Interviewer: Which surface of the target does this binder cover?

Designer: It covers a helical face and the neighboring loops of a helix-turn-helix transcriptional regulator from Bifidobacteriaceae. Lysines and arginines mix with nonpolar side chains there, and a loop near the C-terminus adds aromatic rings.

Interviewer: The target sequence is: MTTATISPKVAAQAESVSLQDIVTRNMKVAMTLRNVKQKDLANALGVDRSSISQKMTRRVAWSLEDIEKASDFFHVKPEALVAGHGFEPWTSGL

The starting design, an 87-residue minibinder, is: SGAEAARNLAAAIKVYARLPKYRSTLSLDDVLRMYKRISRASASGSDLRALEAMASVARTPVRRFGLSKREAEEIIVEIASVLIEQD

Predicted complex (target, then binder):
Amino acid sequence: MTTATISPKVAAQAESVSLQDIVTRNMKVAMTLRNVKQKDLANALGVDRSSISQKMTRRVAWSLEDIEKASDFFHVKPEALVAGHGFEPWTSGL
Amino acid sequence: SGAEAARNLAAAIKVYARLPKYRSTLSLDDVLRMYKRISRASASGSDLRALEAMASVARTPVRRFGLSKREAEEIIVEIASVLIEQD
């Protein structure tokens, strides 16, 4: 999905499960696997805790910079944070 | 310890409150049990144990309560969401 949202009716499940929803879910799972709290992720990304809370509740979108920094923090490829797998997205994290 | 038990119960109440769709299916005790298993595995320092615990806990809604895999994922993600909000 290199040009995501090129059409409002893309055959992929963009409308039912957005890329931002996928990233949010993957962040929550990664944090659980690594025992990382919102305050710890905020420190790693260089933002305050309220910014992380807003991203977790979808009030603010995750930026490409956020994804890059988080992937470095978790020692995973950025693809792991955007992959649309169920709750088992982290084979590279093992 | 009693403090840990109180924190787990408070967190399970938050999870339960965020899952109104499943109130007729899951009890608070079911949610507390699932939360404790995931929280303990997360704290263990082993990615493999944490992943196994999340997968194992997700099977309970499917096998015991007849929920879909997608519904089980919603429950597990909500548990994760509350867990990562803790200190």
């Amino acid at each position: 999905m290199t040009t995501a949202t090129i059409s409002p009716k893309v055959a992929a499940q963009a409308e039912s499960v957005s890329l931002q929803d996928i990233v949010t879910r993957n962040m929550k799972v990664a944090m659980t696997l690594r025992n990382v709290k919102q305050k710890d992720l905020a420190n790693a990304l260089g933002v305050d805790r309220s910014s992380i809370s807003q991203k977790m509740t979808r009030r603010v979108a995750w930026s490409l910079e956020d994804i890059e920094k988080a992937s470095d923090f978790f020692h995973v490829k950025p693809e792991a944070l955007v992959a649309g797998h169920g709750f088992e997205p982290w084979t590279s994290g093992l | 310890s009693g403090a840990e038990a109180a924190r787990n119960l408070a967190a399970a109440i938050k999870v339960y409150a965020r899952l109104p769709k499943y109130r007729s299916t899951l009890s608070l005790d079911d949610v507390l049990r699932m939360y404790k298993r995931i929280s303990r595995a997360s704290a263990s320092g082993s990615d493999l144990r944490a992943l196994e615990a999340m997968a194992s806990v997700a099977r309970t809604p499917v096998r015991r309560f007849g929920l879909s895999k997608r519904e089980a994922e919603e429950i597990i993600v909500e548990i994760a969401s509350v867990l990562i909000e803790q200190d």

How do they meet?

Designer: Ser42, in binder helix 3, hydrogen bonds to the target's Thr32 and Asn35. Helix 4 lies against target Val29, Thr32, Leu33 and Arg34, while helix 5 runs from target Phe87 past Arg25 and Lys28 to Gln38. All structures and shifts in binding here are computed, and none has been checked by experiment.

Interviewer: What happens with leucine in place of Val77, in binder helix 5?

Designer: It is predicted to boost binding, and this candidate becomes the working design. Both side chains rest against target Arg25, and the longer leucine may fit its hydrocarbon stem better. The gain comes even though binder Ala80 and Leu83 ease away from target Lys28 and Thr32, respectively.

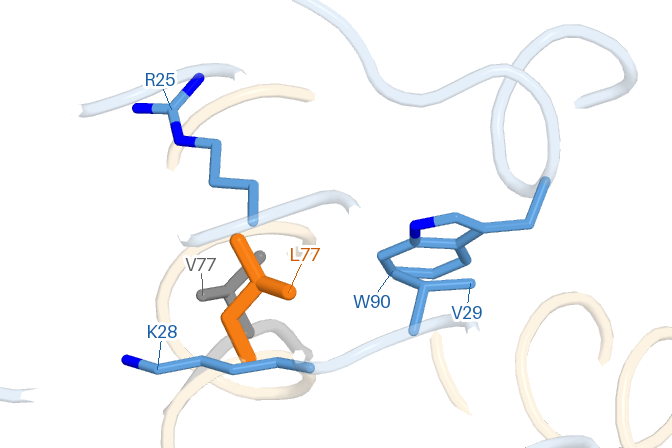
Leucine (orange) in place of binder Val77 (gray), with target Arg25, Lys28, Val29 and Trp90 in blue. Dashes in these pictures mark polar contacts in a single prediction; a bond that most other predictions lack is treated as absent in the text.

Interviewer: And methionine in place of Glu73, in the same helix?

Designer: Predicted binding is about the same, so glutamate stays. Either residue lies against target Phe87 and Trp90. Methionine generally suits aromatic neighbors, but here it finds no new partner.

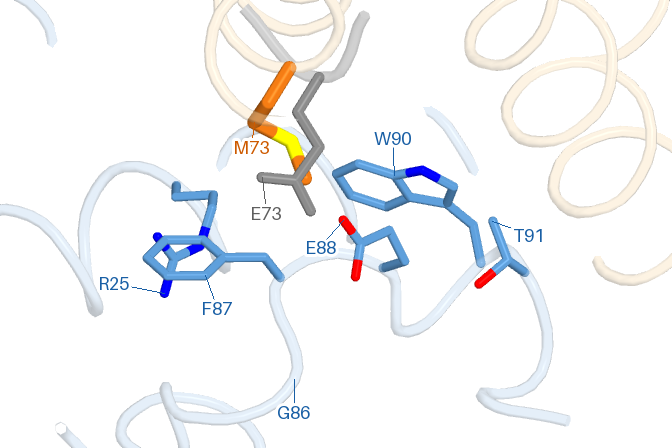
Methionine in place of binder Glu73, near target Phe87, Glu88 and Trp90.

Interviewer: What about glutamate in place of Ile84, near the end of helix 5?

Designer: That is a large predicted loss. Isoleucine nestles among target Lys28, Met31 and Met56 and makes a backbone hydrogen bond with Gln38. The candidate has no reliable bound position, so I can only infer that a charge is costly in this greasy niche.

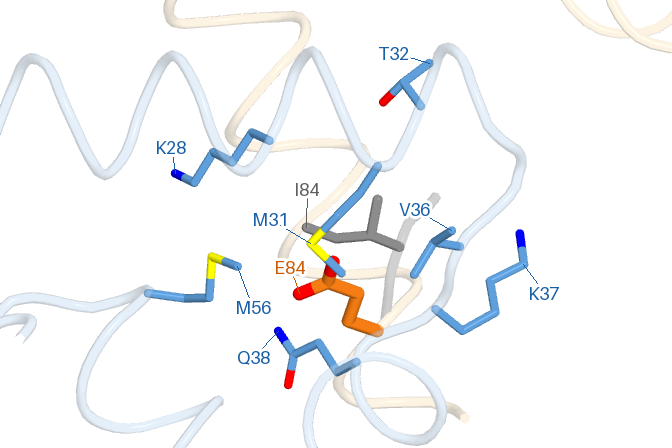
Glutamate in place of binder Ile84, overlaid on the earlier pose, with target Lys28, Met31, Gln38 and Met56.

Interviewer: Suppose the binder has tryptophan in place of Ile84, plus leucine in place of Arg59 in helix 4?

Designer: The modelled interaction gets much weaker, and the binder cannot be placed with confidence. Arg59 only grazes target Leu94, whereas Ile84 is well seated. An oversized ring at 84 is the likelier cause, though the two changes are not separated.

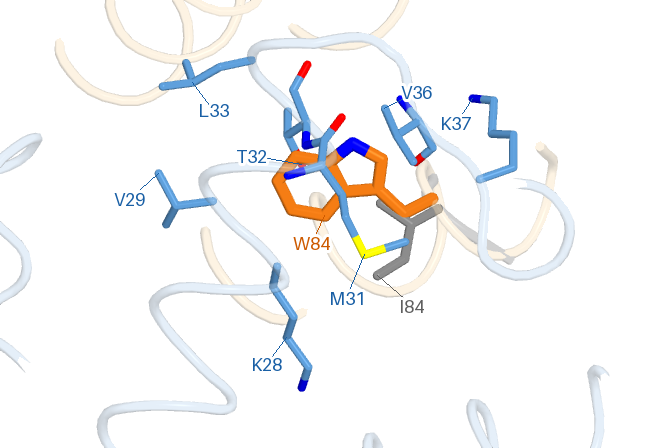
Tryptophan in place of binder Ile84, overlaid on the earlier pose, with target Lys28, Met31 and Thr32.

Interviewer: How does helix 5 take aspartate in place of Glu73 and arginine in place of Glu85?

Designer: The pair is computed to be strongly unfavorable, with no dependable pose. The shorter aspartate may reach target Phe87 and Trp90 poorly. Glu85 hydrogen bonds through its backbone to target Arg49, which an incoming arginine might repel. Either could be responsible.

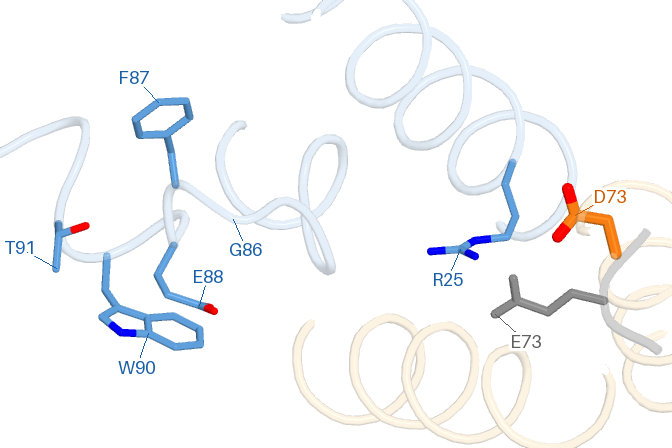
Aspartate in place of binder Glu73, near target Phe87, Glu88 and Trp90.

Interviewer: And tryptophan in place of Leu51, in helix 4, with glutamine in place of Ala80, in helix 5?

Designer: They are predicted to diminish binding sharply. Leu51 sits against target Leu33 and Trp90, and Ala80 just brushes target Lys28 and Thr32. Both replacements are larger, so crowding is plausible, but the modelled arrangement is too uncertain to show it.

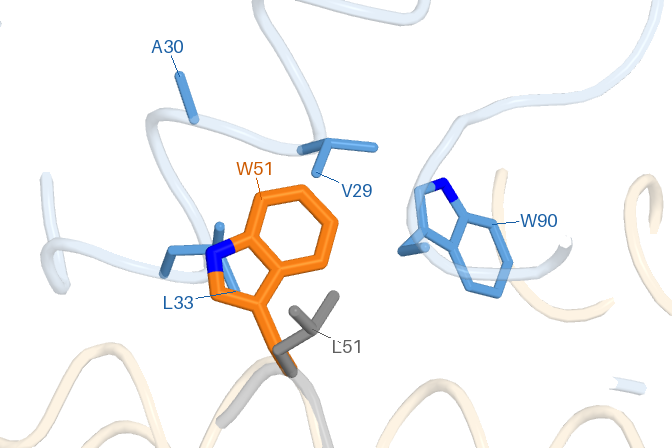
Tryptophan in place of binder Leu51, overlaid on the earlier pose, with target Val29, Leu33 and Trp90.

Interviewer: What does asparagine in place of Arg70 do in helix 5?

Designer: It is computed to be roughly neutral and is not kept. Arginine skims target Val17, and asparagine has no lasting partner. Binder Leu51 picks up a contact with target Leu94, to no evident benefit.

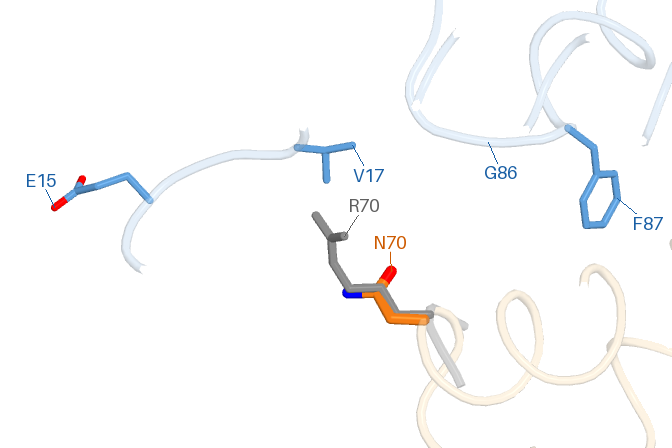
Asparagine in place of binder Arg70, near target Glu15, Val17 and Phe87.

Interviewer: In helix 4, what about valine in place of Asp47 and serine in place of Leu51?

Designer: The modelled interaction gets stronger, and both join the working design. Position 47 trades a salt bridge with target Arg34 for nonpolar contact with Leu33. Position 51 gives up packing against target Leu33 and Trp90 and hydrogen bonds to the Trp90 backbone instead. Binder Glu73 also loses touch with target Phe87. Valine may cover the patch that leucine vacates while serine holds the loop, but neither can be credited alone.

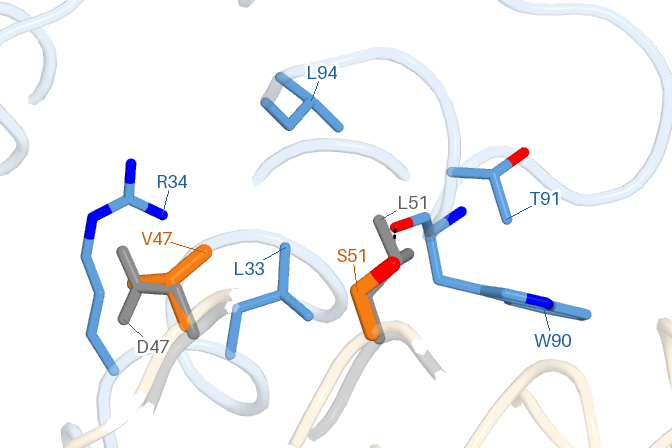
Valine in place of binder Asp47 and serine in place of Leu51, with target Leu33, Arg34 and Trp90.

Interviewer: Further along that helix, how about glycine in place of Ala58 and leucine in place of Pro61?

Designer: Predicted binding hardly moves, and neither is adopted. Glycine drops alanine's contact with target Trp90, while position 61 has no consistent target contact either way. The contacts don't explain why that lost packing goes unpunished.

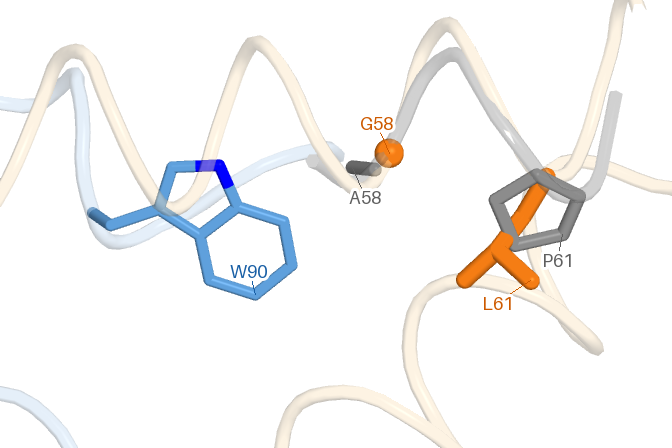
Glycine in place of binder Ala58 and leucine in place of Pro61, with target Trp90.

Interviewer: What comes of glutamate in place of Met54 and arginine in place of Ala55, also in helix 4?

Designer: A large predicted loss, with no trustworthy pose. Met54 lies against target Thr32 and Trp90, and Ala55 sits at the edge of the target's aromatic loop. Putting charges beside this largely nonpolar contact probably spoils it.

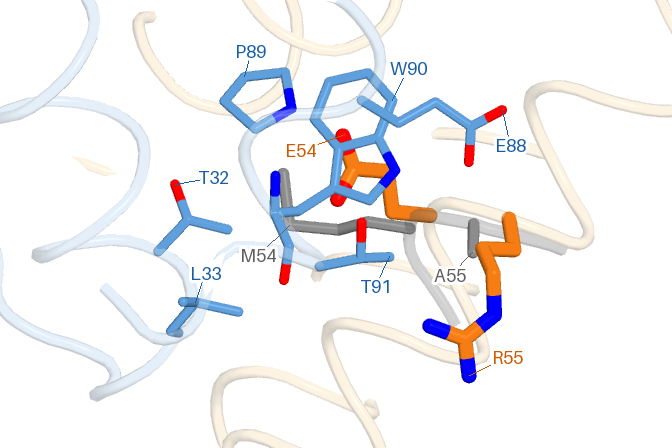
Glutamate in place of binder Met54 and arginine in place of Ala55, overlaid on the earlier pose, with target Thr32, Glu88 and Trp90.

Interviewer: And on that face, tyrosine in place of Ala50 with tryptophan in place of Met54?

Designer: This candidate is computed to be unfavorable. Tyrosine keeps alanine's contact with target Leu33, reaches Trp90 and hydrogen bonds to Thr32. The new tryptophan leaves target Thr32 and meets Val29 and Phe87 as well as Trp90. Yet binder Ser51, Ala58 and Glu73 all lose their hold on target Trp90, suggesting that the rings displace more useful contacts than they add.

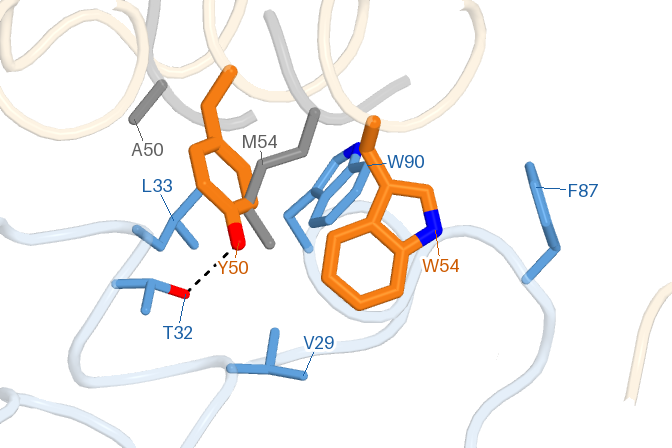
Tyrosine in place of binder Ala50 and tryptophan in place of Met54, with target Val29, Thr32, Leu33, Phe87 and Trp90.

Interviewer: What if the binder carries arginine in place of Ala50 and glutamine in place of Ile84?

Designer: Binding is predicted to fall steeply. Arginine stays on target Leu33 and hydrogen bonds to its backbone. Glutamine keeps target Met31 and Gln38 and hydrogen bonds to Lys28 and Thr32, but lacks isoleucine's packing against Lys28 and Met56. Binder Ser42 also lets go of target Thr32, and binder Ala58 of Trp90. The added polar bonds apparently cannot repay those losses.

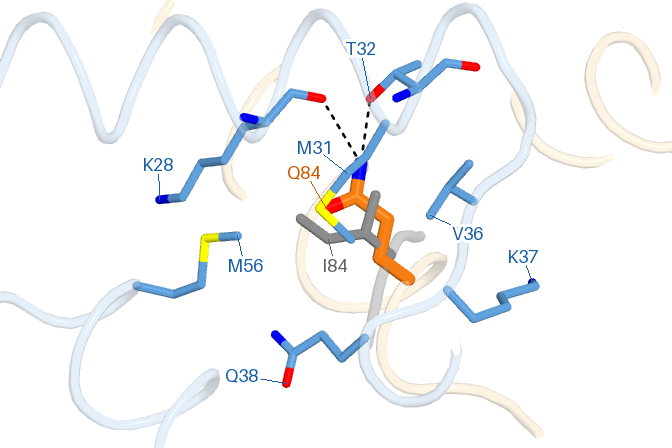
Glutamine in place of binder Ile84, with target Lys28, Met31, Thr32, Gln38 and Met56.

Interviewer: How does glutamate in place of Leu83 fare in helix 5?

Designer: The modelled interaction becomes far weaker. A backbone hydrogen bond to target Lys37 gives way to a salt bridge with it. Elsewhere, binder Ala55 meets target Trp90, but Ser51 loses its bond there, and binder Glu73 approaches the like-charged target Glu88. The binder may shift at a cost the salt bridge cannot cover.

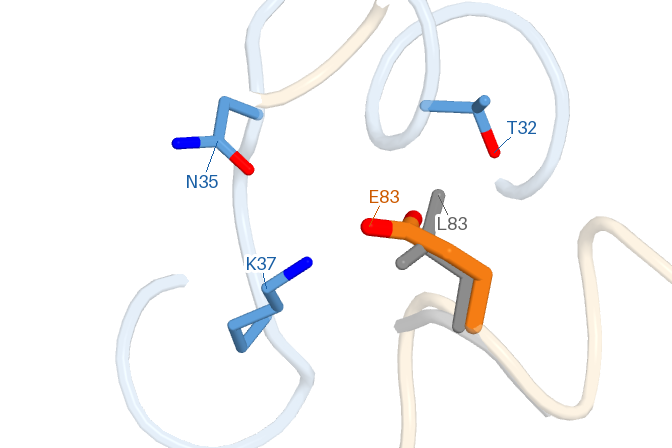
Glutamate in place of binder Leu83, with target Thr32, Asn35 and Lys37.

Interviewer: What about a binder with isoleucine in place of Met54 and methionine in place of Glu73?

Designer: That gives a predicted gain, and both are carried forward. Isoleucine keeps target Trp90 while releasing Thr32. Methionine spreads across target Phe87, Pro89 and Trp90, where glutamate reaches only Trp90. Binder Lys69 gains a salt bridge with target Glu88, Ser42 a bond to the target's Asn35 backbone, and Val47 contact with target Arg34. Since Met73 alone is neutral in an earlier design, any benefit from it may depend on its neighbors.

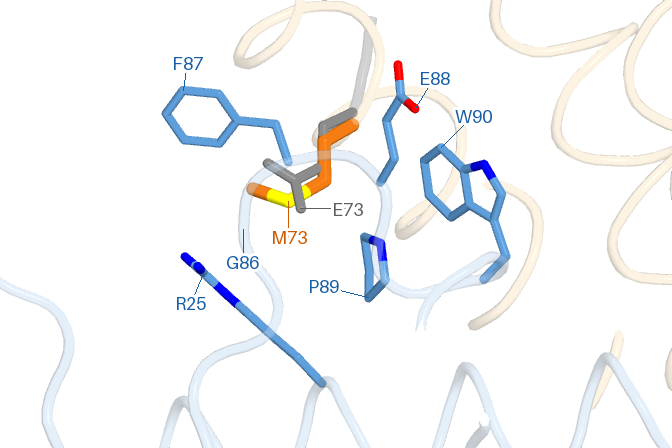
Methionine in place of binder Glu73, with target Phe87, Glu88, Pro89 and Trp90.

Interviewer: And phenylalanine in place of Arg70 with tyrosine in place of Ile76, both in helix 5?

Designer: Together they are computed to be highly unfavorable. Arg70 now leans on target Phe87, which phenylalanine scarcely reaches, and position 76 moves from target Trp90 to Val29. Some packing appears elsewhere, but the hydrogen bonds from binder Ser42 and Ser51 to the target's Asn35 and Trp90 backbones vanish. The rings may unseat the binder.

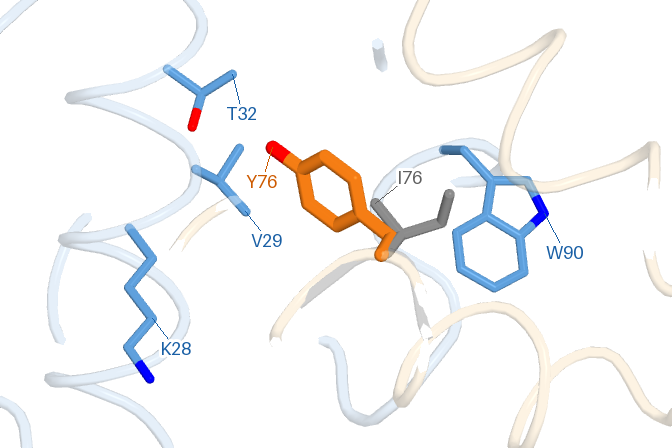
Tyrosine in place of binder Ile76, with target Lys28, Val29, Thr32 and Trp90.

Interviewer: What follows from glutamate in place of Val47 and methionine in place of Ile54, in helix 4?

Designer: They are predicted to diminish binding. Glutamate keeps valine's contacts with target Leu33 and Arg34 and adds a salt bridge to Arg34, while methionine regains target Thr32. However, those same serine hydrogen bonds disappear, as does the bridge from binder Lys69 to target Glu88, which may outweigh the local additions.

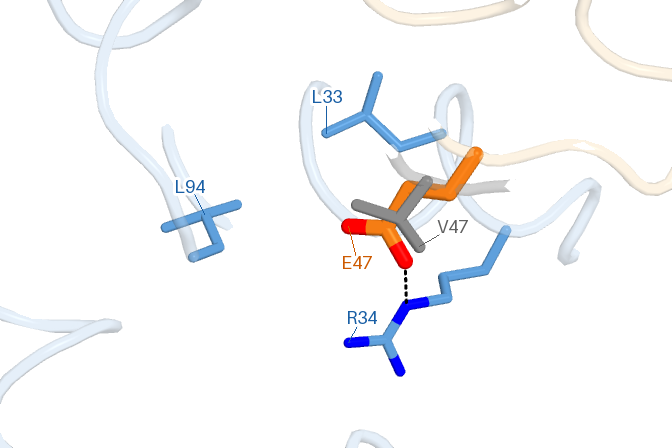
Glutamate in place of binder Val47, with target Leu33, Arg34 and Leu94.

Interviewer: And asparagine in place of Ser42, in helix 3, with serine in place of Ala50?

Designer: The predicted loss is large, and no convincing pose emerges. Ser42 fits closely against target Thr32 and Asn35, hydrogen bonding to both, and Ala50 touches target Leu33. Asparagine may be too long, or serine too polar for its neighbor.

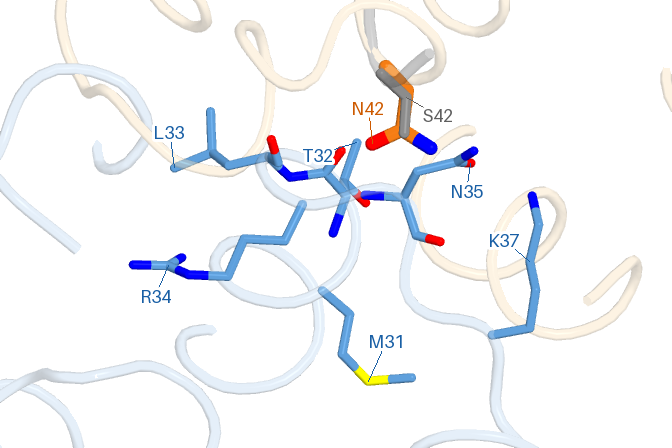
Asparagine in place of binder Ser42, overlaid on the earlier pose, with target Thr32, Leu33 and Asn35.

Interviewer: Which design comes out best overall?

Designer: The one with valine in place of Asp47, serine in place of Leu51, isoleucine in place of Met54, methionine in place of Glu73 and leucine in place of Val77. It is predicted to bind far better than the start, and its interface is modelled with confidence.

Its sequence is: SGAEAARNLAAAIKVYARLPKYRSTLSLDDVLRMYKRISRASASGSVLRASEAIASVARTPVRRFGLSKREAMEIILEIASVLIEQD

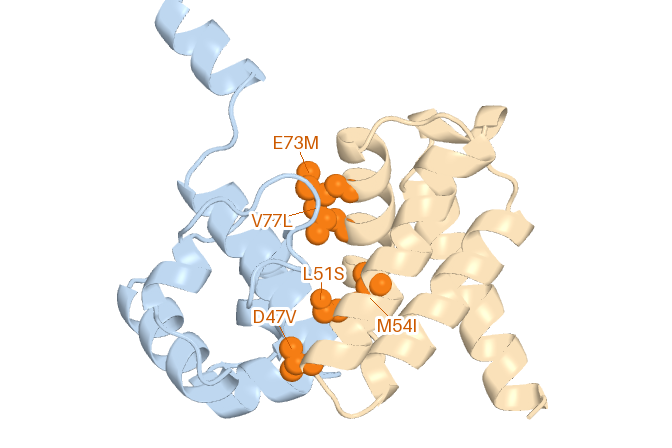
The final complex, with the target pale blue, the binder pale orange and side chains that differ from the start as orange spheres.

Interviewer: So what does this target want from a binder?

Designer: Along the target's helical face, the predictions favor medium-sized nonpolar side chains: binder Ile84 among target Lys28, Met31 and Met56, binder Leu77 on Arg25, and leucine over glutamate at 83. Single changes support those choices.

The rest is inferred from paired changes. Around the target's Phe87 and Trp90, the predictions favor nonpolar binder Ile54, Met73 and Ile76, with Ser51 bonding to the loop backbone. Near target Thr32 to Asn35 they favor compact binder residues, with Ser42 for hydrogen bonds and Val47 and Ala50 against target Leu33.

They disfavor charged, polar or oversized residues at binder position 84, charges at 54 and 55, and added aromatic rings on the contacting faces of helices 4 and 5. A new salt bridge or hydrogen bond is no assurance of a predicted gain, especially when contacts elsewhere give way.